# Recognizing the sheet face of ribosomal protein bS6

An open β-sheet poses a difficult problem in recognition. Nonpolar and aromatic side chains lie among charged ones, and a partner must cover the greasy patches without stranding polar groups away from water. Here the sheet and an adjoining loop belong to small ribosomal subunit protein bS6 from a Deltaproteobacteria bacterium, and the partner is a helical minibinder of 91 residues.

Target sequence: MTSYMKYYETLYLIRPDLEVEDYKGVIEKYHKIIEANNGVIINVDEWGKRSLAYNVERFRDGFYVLVRFCGEPDLPDKLLKDFRLDESVLKYIVVKLKDSVDPEELKQGDTSSASEANKKEEVKAKDGSK

Starting binder sequence: SKEELEEALKVAKEKLEIGDITFSSVANVIAILAGNESFKELYKKFSKEAEDLGLKNFFSGPKNDTEEARKFRKRVLEEAIKFAEEELKKQ

In silico complex, binder last:
């Protein structure tokens, strides 16, 4: 019998004026919070520095991070508590995607095969003329 | 807040009008709406629909710049506009 957990997603925006080491430190902080509270990280998608459609906290840019993870019912509240106190995080949302999942099944569907899929994007980028 | 909802609505409509349906445009609107508790259900719907369509990450940006992904992002933006308009009426 596998351990079933809640399946969550968080999207948060990191202030743009951090050095690469500090930016990655923010990401690692939230990974550690998730794991310290018996969470299991399924997928992390770092979008890099992006221009914002409007200023957020006086910034015109920001770093978006998307994390999908499994955990106990109280894990989102623990993340929100730390997000609220973190001056490096400008915006955040935490949602529950499913009530019961097997983390091992989700990990099997999200292996490192993502690097193989990126070959198509490289060809597309080269075809862009403007 | 009301100001954020109005800004999200303005941005979303501008992006739709000019056809700029990038992940950045959608993510900005989503981030503005993220503080609204009622929006969480709509966000969850979008995330599940993207997964069902085989789009790796609904919001993963340049990695998913296919025509299928652009059509989906357009629908997401249209639905976010409706959400923001309904929320503003409650103000």
């Amino acid at each position: 019998m596998t351990s079933y957990m809640k399946y969550y997603e968080t999207l948060y925006l990191i202030r743009p004026d951090l050095e690469v080491e500090d930016y990655k430190g923010v990401i690692e902080k939230y990974h550690k919070i998730i794991e310290a509270n018996n969470g299991v990280i399924i997928n992390v998608d770092e979008w890099g520095k992006r221009s914002l459609a409007y200023n957020v906290e006086r910034f015109r840019d920001g770093f978006y991070v998307l994390v999908r993870f499994c955990g106990e019912p109280d894990l989102p509240d623990k993340l929100l508590k730390d997000f609220r106190l973190d001056e490096s995080v400008l915006k955040y949302i935490v949602v529950k995607l499913k009530d019961s999942v097997d983390p091992e099944e989700l990990k099997q569907g999200d292996t490192s095969s993502a690097s193989e899929a990126n070959k198509k994007e490289e060809v597309k980028a080269k075809d862009g003329s403007k | 807040s009301k100001e954020e909802l109005e800004e999200a609505l303005k941005v979303a409509k501008e992006k739709l009008e000019i056809g700029d349906i990038t992940f950045s445009s959608v993510a900005n609107v989503i981030a503005i709406l993220a503080g609204n508790e009622s929006f969480k259900e709509l966000y969850k719907k979008f995330s599940k629909e993207a997964e069902d369509l085989g789009l790796k990450n609904f919001f993963s940006g340049p990695k998913n710049d296919t025509e299928e992904a652009r059509k989906f992002r357009k629908r997401v933006l249209e639905e976010a506009i409706k959400f923001a308009e309904e929320e503003l009426k409650k103000q």

All structures and binding effects described here are computed, and only experiment could confirm them. Each variant is made from the working design, the best so far, and compared with it.

## A31→L

Binder A31 lies in helix 2. Its contacts cannot be assigned, because the starting design has no reliable placement on the target. Applied to that design, A31→L is predicted to favor binding strongly.

The complex now takes a definite form, with the leucine nestled among target L11, Y64, K91, Y92 and I93. A branched hydrocarbon probably fills space that a methyl group cannot, burying nonpolar surface and anchoring the helix. This variant becomes the working design.

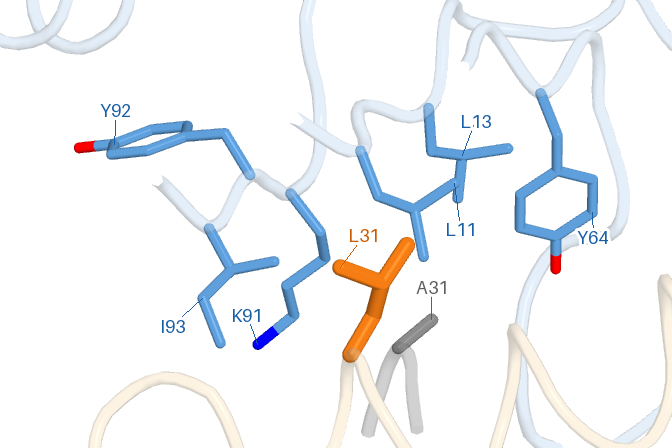
A31→L beside target L11, L13, Y64, K91, Y92 and I93, with the old side chain gray, the new one orange and target residues blue. Each close-up shows one of several predicted models, with close polar atoms joined by dashes; the discussion ignores those that don't recur across predictions.

## A34→L/Y43→W

Binder A34, in helix 2, rests against target I93. Binder Y43, in helix 3, lies across target E9, I93 and V95 and hydrogen-bonds to E9. With both swaps installed, the design is expected to be a far inferior binder.

No dependable complex emerges. Leucine may crowd I93, while tryptophan adds bulk and removes the hydroxyl suited to E9. Either could be responsible, and neither is kept.

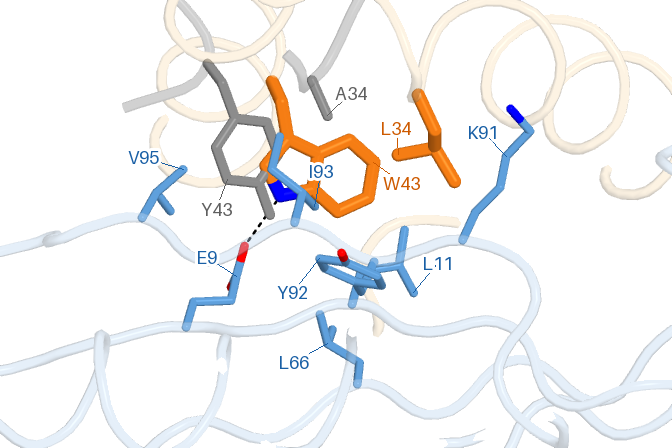
A34→L/Y43→W with target E9, L11, Y92, I93 and V95.

## E7→Y/S24→I

Binder E7, in helix 1, touches target R58, while S24 in helix 2 only grazes target W47 and Y64. Modelled in complex with the target, the double variant appears to be a weaker binder.

The binder repositions, bringing its new tyrosine against target Y54 and its isoleucine against R50 and Y64. These contacts may not repay the disturbance to the original fit. The effects of the two swaps cannot be separated, and both are dropped.

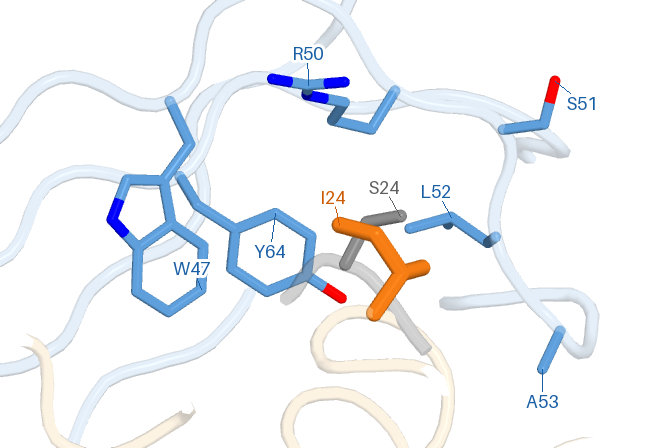
S24→I with target W47, R50, A53 and Y64.

## S60→R

Binder S60 sits in a loop and hydrogen-bonds to target D45. Once S60→R is in the sequence, predicted affinity is essentially unchanged.

Arginine might seem a natural partner for aspartate, but it merely brushes target D45 and W47. The binder settles differently, and its E4 gains a salt bridge to target K91, perhaps offsetting the lost hydrogen bond. The working design keeps serine.

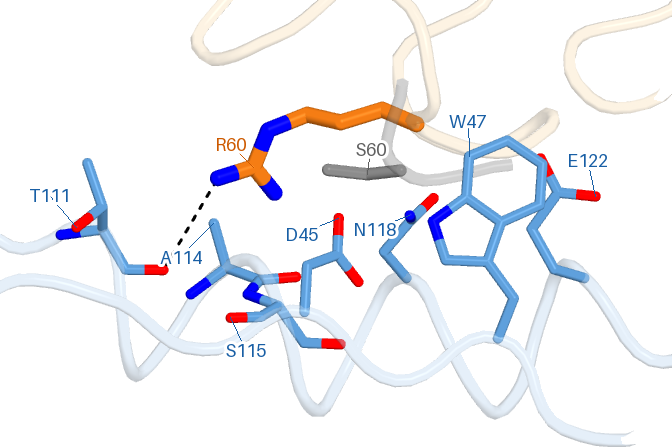
S60→R near target D45 and W47, with the old binder laid onto the new pose.

## N28→E

Binder N28, in helix 2, contacts target F59 and hydrogen-bonds to target Y64. When binding is computed for N28→E, the result is a gain over the working design.

In an adjusted pose, the glutamate lies along target loop residues L52, A53 and Y54 and hydrogen-bonds to the backbone of the latter two. Binder E7 and V11 also reach target Y54, and binder F23 meets target R50. A carboxylate is a good acceptor for exposed backbone NH groups, so it plausibly fastens this edge of the interface. The swap is carried forward.

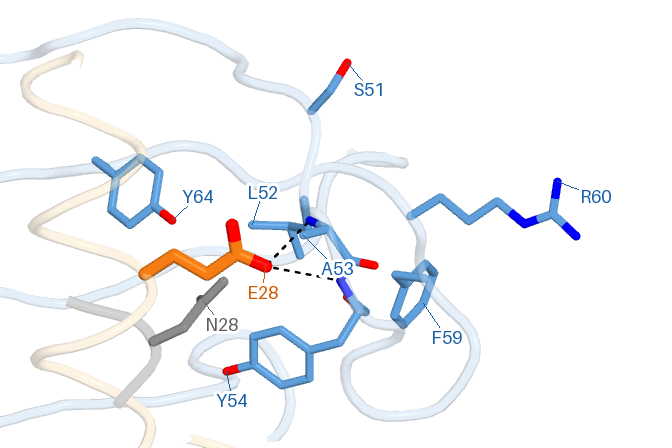
N28→E with target L52, A53, Y54, F59 and Y64.

## K56→I

Binder K56, a loop residue, hydrogen-bonds through its backbone to target R68. K56→I is predicted to leave the design less able to bind.

The isoleucine makes only glancing contact with R68, and the binder moves, its K44 now meeting target V95. Although the lost bond belongs to the backbone, a β-branched side chain could alter the loop shape that presents it. Lysine stays.

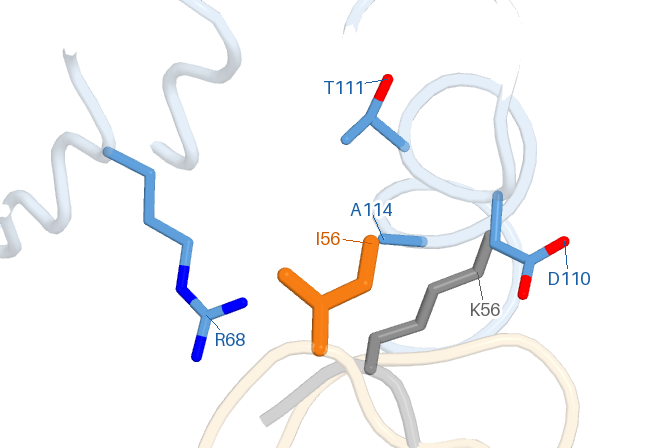
K56→I near target R68, with the old binder laid onto the new pose.

## E7→V/V11→F

Binder E7 and V11, a turn apart in helix 1, both lean on target Y54. Applied to the working design, E7→V/V11→F strongly disfavors binding in the model.

Neither replacement keeps a consistent hold on the target. Binder S24 also loses target R50, and binder F59 loses target W47. Valine may be too short or phenylalanine too bulky to sit against Y54, with effects that spread across the interface. The pair is discarded.

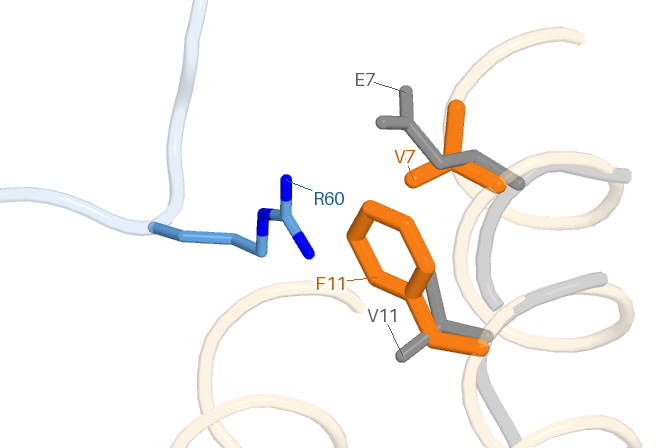
E7→V/V11→F with target R60, the old binder laid onto the new pose.

## A27→G/A34→S

These binder alanines lie in helix 2, A27 against target Y64 and A34 against target I93. With both swaps installed, the design is predicted to be a much poorer binder.

Glycine scarcely reaches Y64, while serine keeps I93 and hydrogen-bonds to the backbone of target Y92. New contacts form from binder E28, S47 and F58 to target Y64, E9 and L11, respectively. However, binder L31 loses I93, and the K56 bond to target R68 disappears. Glycine removes a packing methyl and tends to destabilize helices, which may contribute, though this variant does not isolate it. The working design is unchanged.

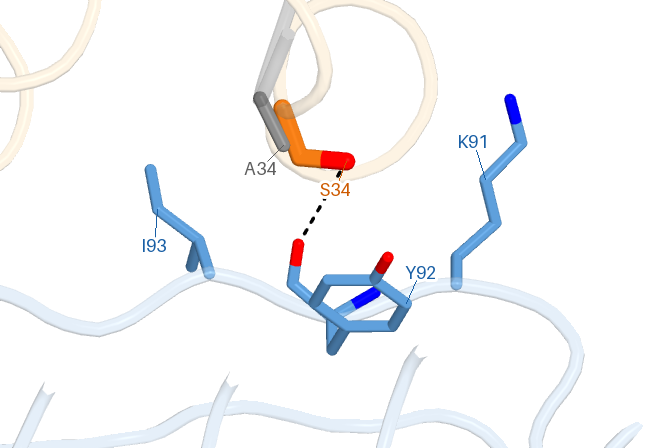
A34→S, from the double variant, with target K91, Y92 and I93.

## A34→R/K40→E

Binder A34 touches target I93, and K40 in helix 3 lies along target I93 and V95. The modelled A34→R/K40→E variant appears to be a far weaker binder.

The binder no longer finds a credible position. Arginine may be too large for position 34, and glutamate offers less hydrocarbon than lysine to cover the nonpolar strand. The cause remains unresolved, and neither swap is retained.

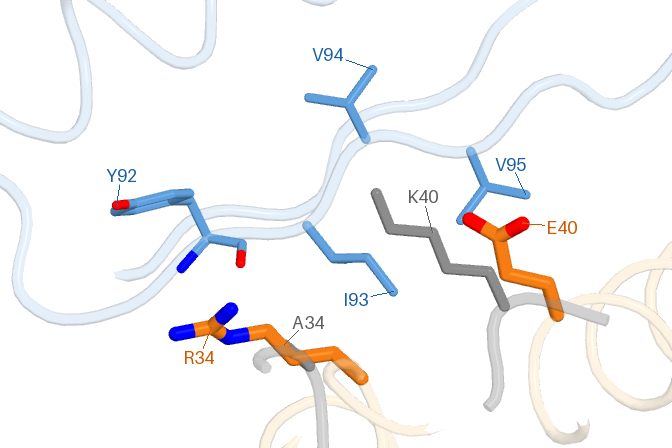
A34→R/K40→E with target Y92, I93, V94 and V95.

## E51→Q/K56→P

Binder E51, in helix 3, forms a salt bridge with target K98, and the backbone of binder K56 bonds to target R68. Once both swaps are in the sequence, computed affinity is much lower.

Each new residue only skims R68. Glutamine lacks the charge for the salt bridge, and proline restricts the loop backbone, so two polar attachments are probably sacrificed together. Both swaps are set aside.

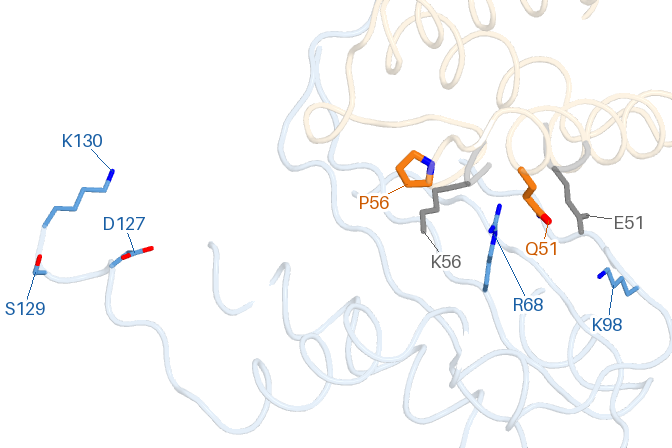
E51→Q/K56→P with target R68 and K98.

## A34→S

Here binder A34, the neighbor of target I93, changes alone. Binding is computed for A34→S, and the result is a loss relative to the working design.

Serine again keeps I93 and bonds to the target Y92 backbone. Elsewhere, binder F23, K40 and K56 lose their respective contacts with target R50, I93 and R68. The added hydrogen bond seemingly fails to cover those losses in this setting. The decline is milder than with A27→G/A34→S, suggesting that glycine carries a cost of its own. Alanine remains in the working design.

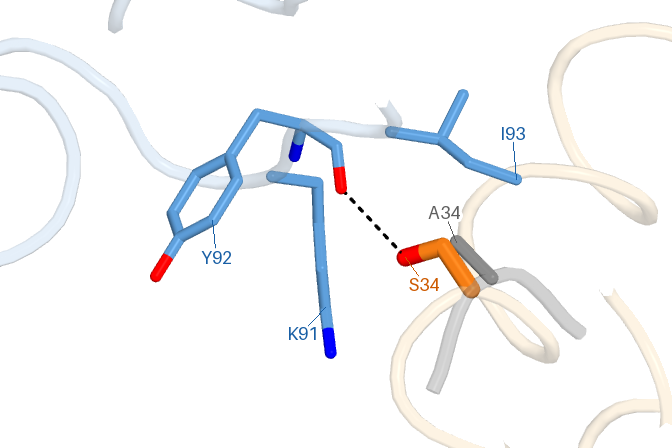
A34→S with target K91, Y92 and I93.

## S24→V

Binder S24 now sits against target R50 and Y64. S24→V is expected to leave the design less able to bind.

Valine touches the same residues, but binder K56 loses its backbone bond to target R68. The local contacts do not explain the decline, although a branched, nonpolar side chain may fit this partly polar spot less well. Serine is retained.

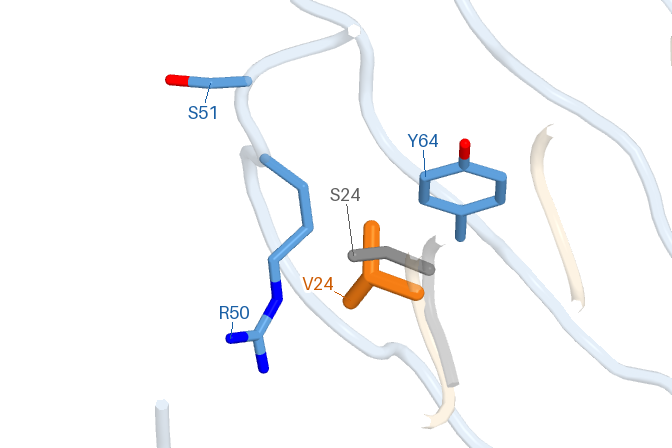
S24→V with target R50, S51 and Y64.

## E28→R

Binder E28 lies along target L52, A53 and Y54 and bonds to the backbone of that loop. Applied to the working design, E28→R is predicted to disfavor binding.

Arginine leaves the loop and only brushes target Y64. As the binder moves, its S47 gains a hydrogen bond to target E9, but its E7 and V11 lose target Y54 and its F23 loses target R50. Arginine cannot accept hydrogen bonds from backbone NH groups, which supports the idea that an acceptor here organizes the neighboring contacts. Glutamate stays.

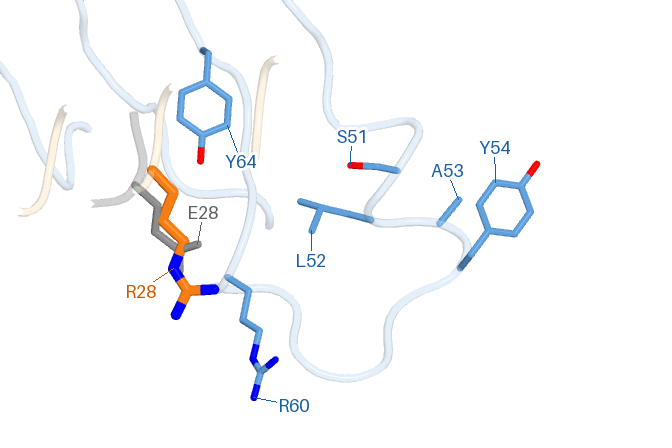
E28→R with target L52, A53, Y54 and Y64.

## S24→M/I30→L

In helix 2, binder S24 contacts target R50 and Y64, and I30 contacts target I93. With S24→M/I30→L installed, the model indicates an inferior binder.

Methionine lies against target W47 and Y64, while leucine has no lasting contact. The binder is displaced, and its V11, F23 and E28 part from target Y54, R50 and L52, respectively. Either swap could be at fault, though the result fits a preference for a small residue at 24. Neither is adopted.

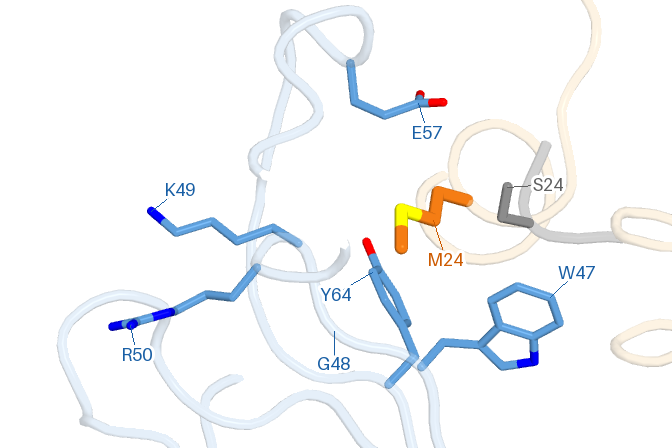
S24→M with target W47, R50 and Y64.

## F23→K/A34→S

Binder F23, in helix 2, rests on target W47 and R50, and A34 rests on target I93. Modelled with the target, the F23→K/A34→S variant appears to be a stronger binder.

Lysine keeps the W47 contact, and serine again bonds to the Y92 backbone while touching I93. Since A34→S alone is unfavorable in the same design, the improvement seems to depend on lysine, by itself or in cooperation with serine. Lysine can lie along an indole ring, but here it also brings a positive charge close to target R50, so the contacts do not fully explain the gain. Both swaps enter the working design.

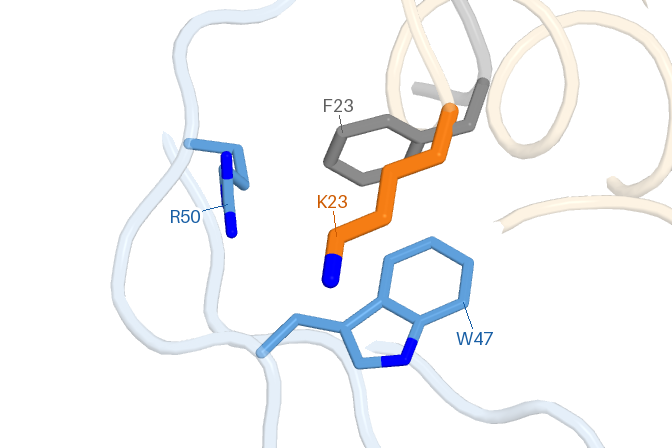
F23→K with target W47 and R50.

## L31→W/I32→T

Binder L31 sits among target L11, Y64, K91, Y92 and I93, and its neighbor I32 touches target Y54. Once L31→W/I32→T is in the sequence, predicted affinity is far lower.

The complex loses any well-defined arrangement. Tryptophan may overfill the space that suits leucine, and threonine offers Y54 less nonpolar surface. Their shares of the loss are unknown, and both are discarded.

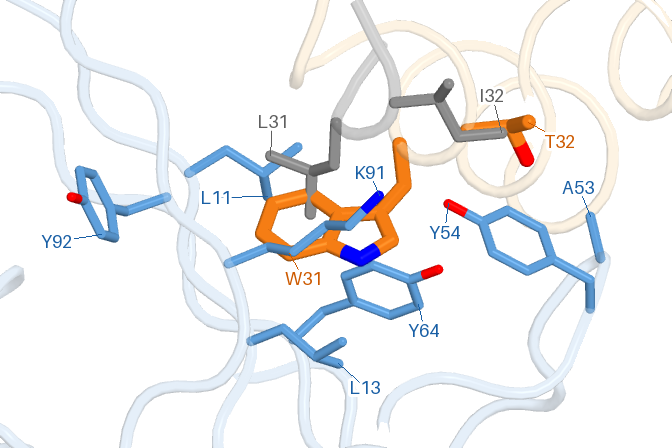
L31→W/I32→T with target L11, Y54, Y64, K91 and Y92.

## E7→K/R75→K

Binder E7 now only grazes target Y54, and R75 in helix 4 has no regular contact with the target. Computed binding for E7→K/R75→K shows a gain over the working design.

K7 settles against Y54, while K75 stays out of the interface. Lysine's long chain and terminal charge both suit an aromatic ring, making position 7 the more plausible source, although neither swap is tested alone. Both are carried forward.

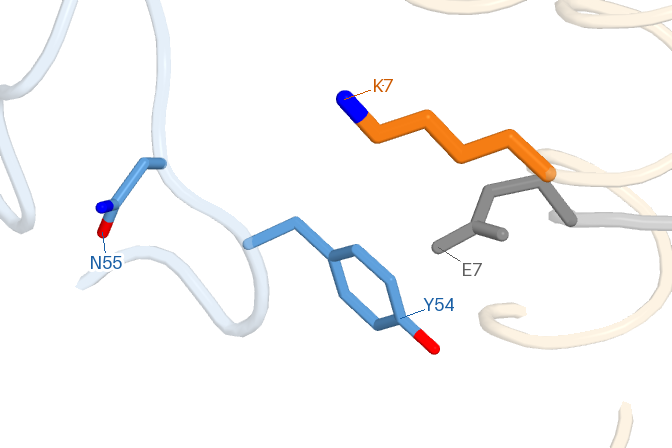
E7→K with target Y54 and N55.

## S38→A/K63→E

Neither binder S38, in helix 3, nor K63, in a loop, maintains contact with the target. S38→A/K63→E is predicted to leave the design less able to bind.

The replacements also stay clear of the target, yet binder F39 loses target I93, and binder K40 loses its hydrogen bond to the target V94 backbone. An indirect effect on the seating of helix 3 is possible, but no direct contact accounts for it. The pair is not kept.

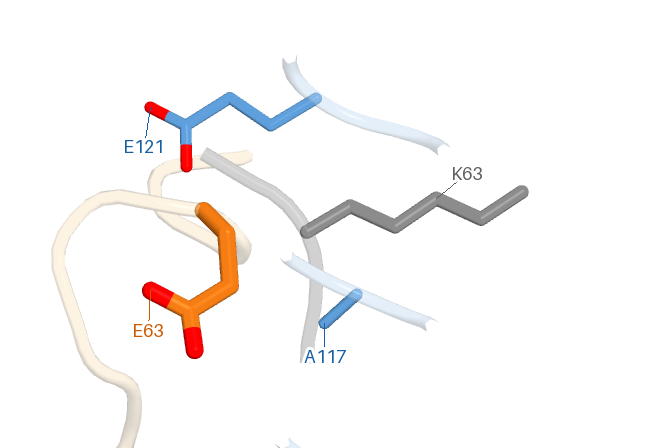
K63→E with target A117 and E121, the old binder laid onto the new pose.

## What this target asks of a binder

The best design carries E7→K/F23→K/N28→E/L31 in place of A31, together with A34→S/R75→K. It has a confidently modelled interface and is predicted to bind far better than the start.

Final binder sequence: SKEELEKALKVAKEKLEIGDITKSSVAEVILILSGNESFKELYKKFSKEAEDLGLKNFFSGPKNDTEEARKFRKKVLEEAIKFAEEELKKQ

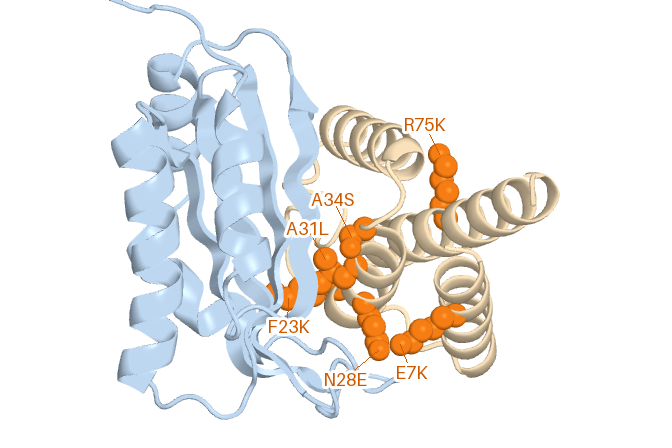
The final complex, with the target pale blue, the binder pale orange and side chains that differ from the start shown as orange spheres.

The predictions favor an interface built around helix 2. Binder position 31 calls for a leucine-sized nonpolar side chain amid target L11, Y64 and I93, and position 28 for a glutamate that accepts hydrogen bonds from the target A53 and Y54 backbone. Small residues suit binder positions 24, 27 and 34: serine at 24, alanine at 27, and alanine or serine at 34, where serine is favored only in company with K23.

Around this core, the favored design sets binder K23 against target W47, and binder K7, K10 and V11 against target Y54. Binder F39, K40 and Y43 cover the target strand bearing I93 and V95, with Y43 also bonding to target E9. Binder K44 meets target L97, binder E51 pairs with target K98, and binder F59 covers target L11, W47 and L66.

The predictions argue against arginine at binder position 28, larger nonpolar residues at 24, and isoleucine at 56. With less certainty, because the swaps come in pairs, they also discourage glycine at 27, proline at 56, loss of the charge at 51, and extra bulk at 11, 31, 34 or 43. A new contact appears most useful when it leaves the surrounding ones intact.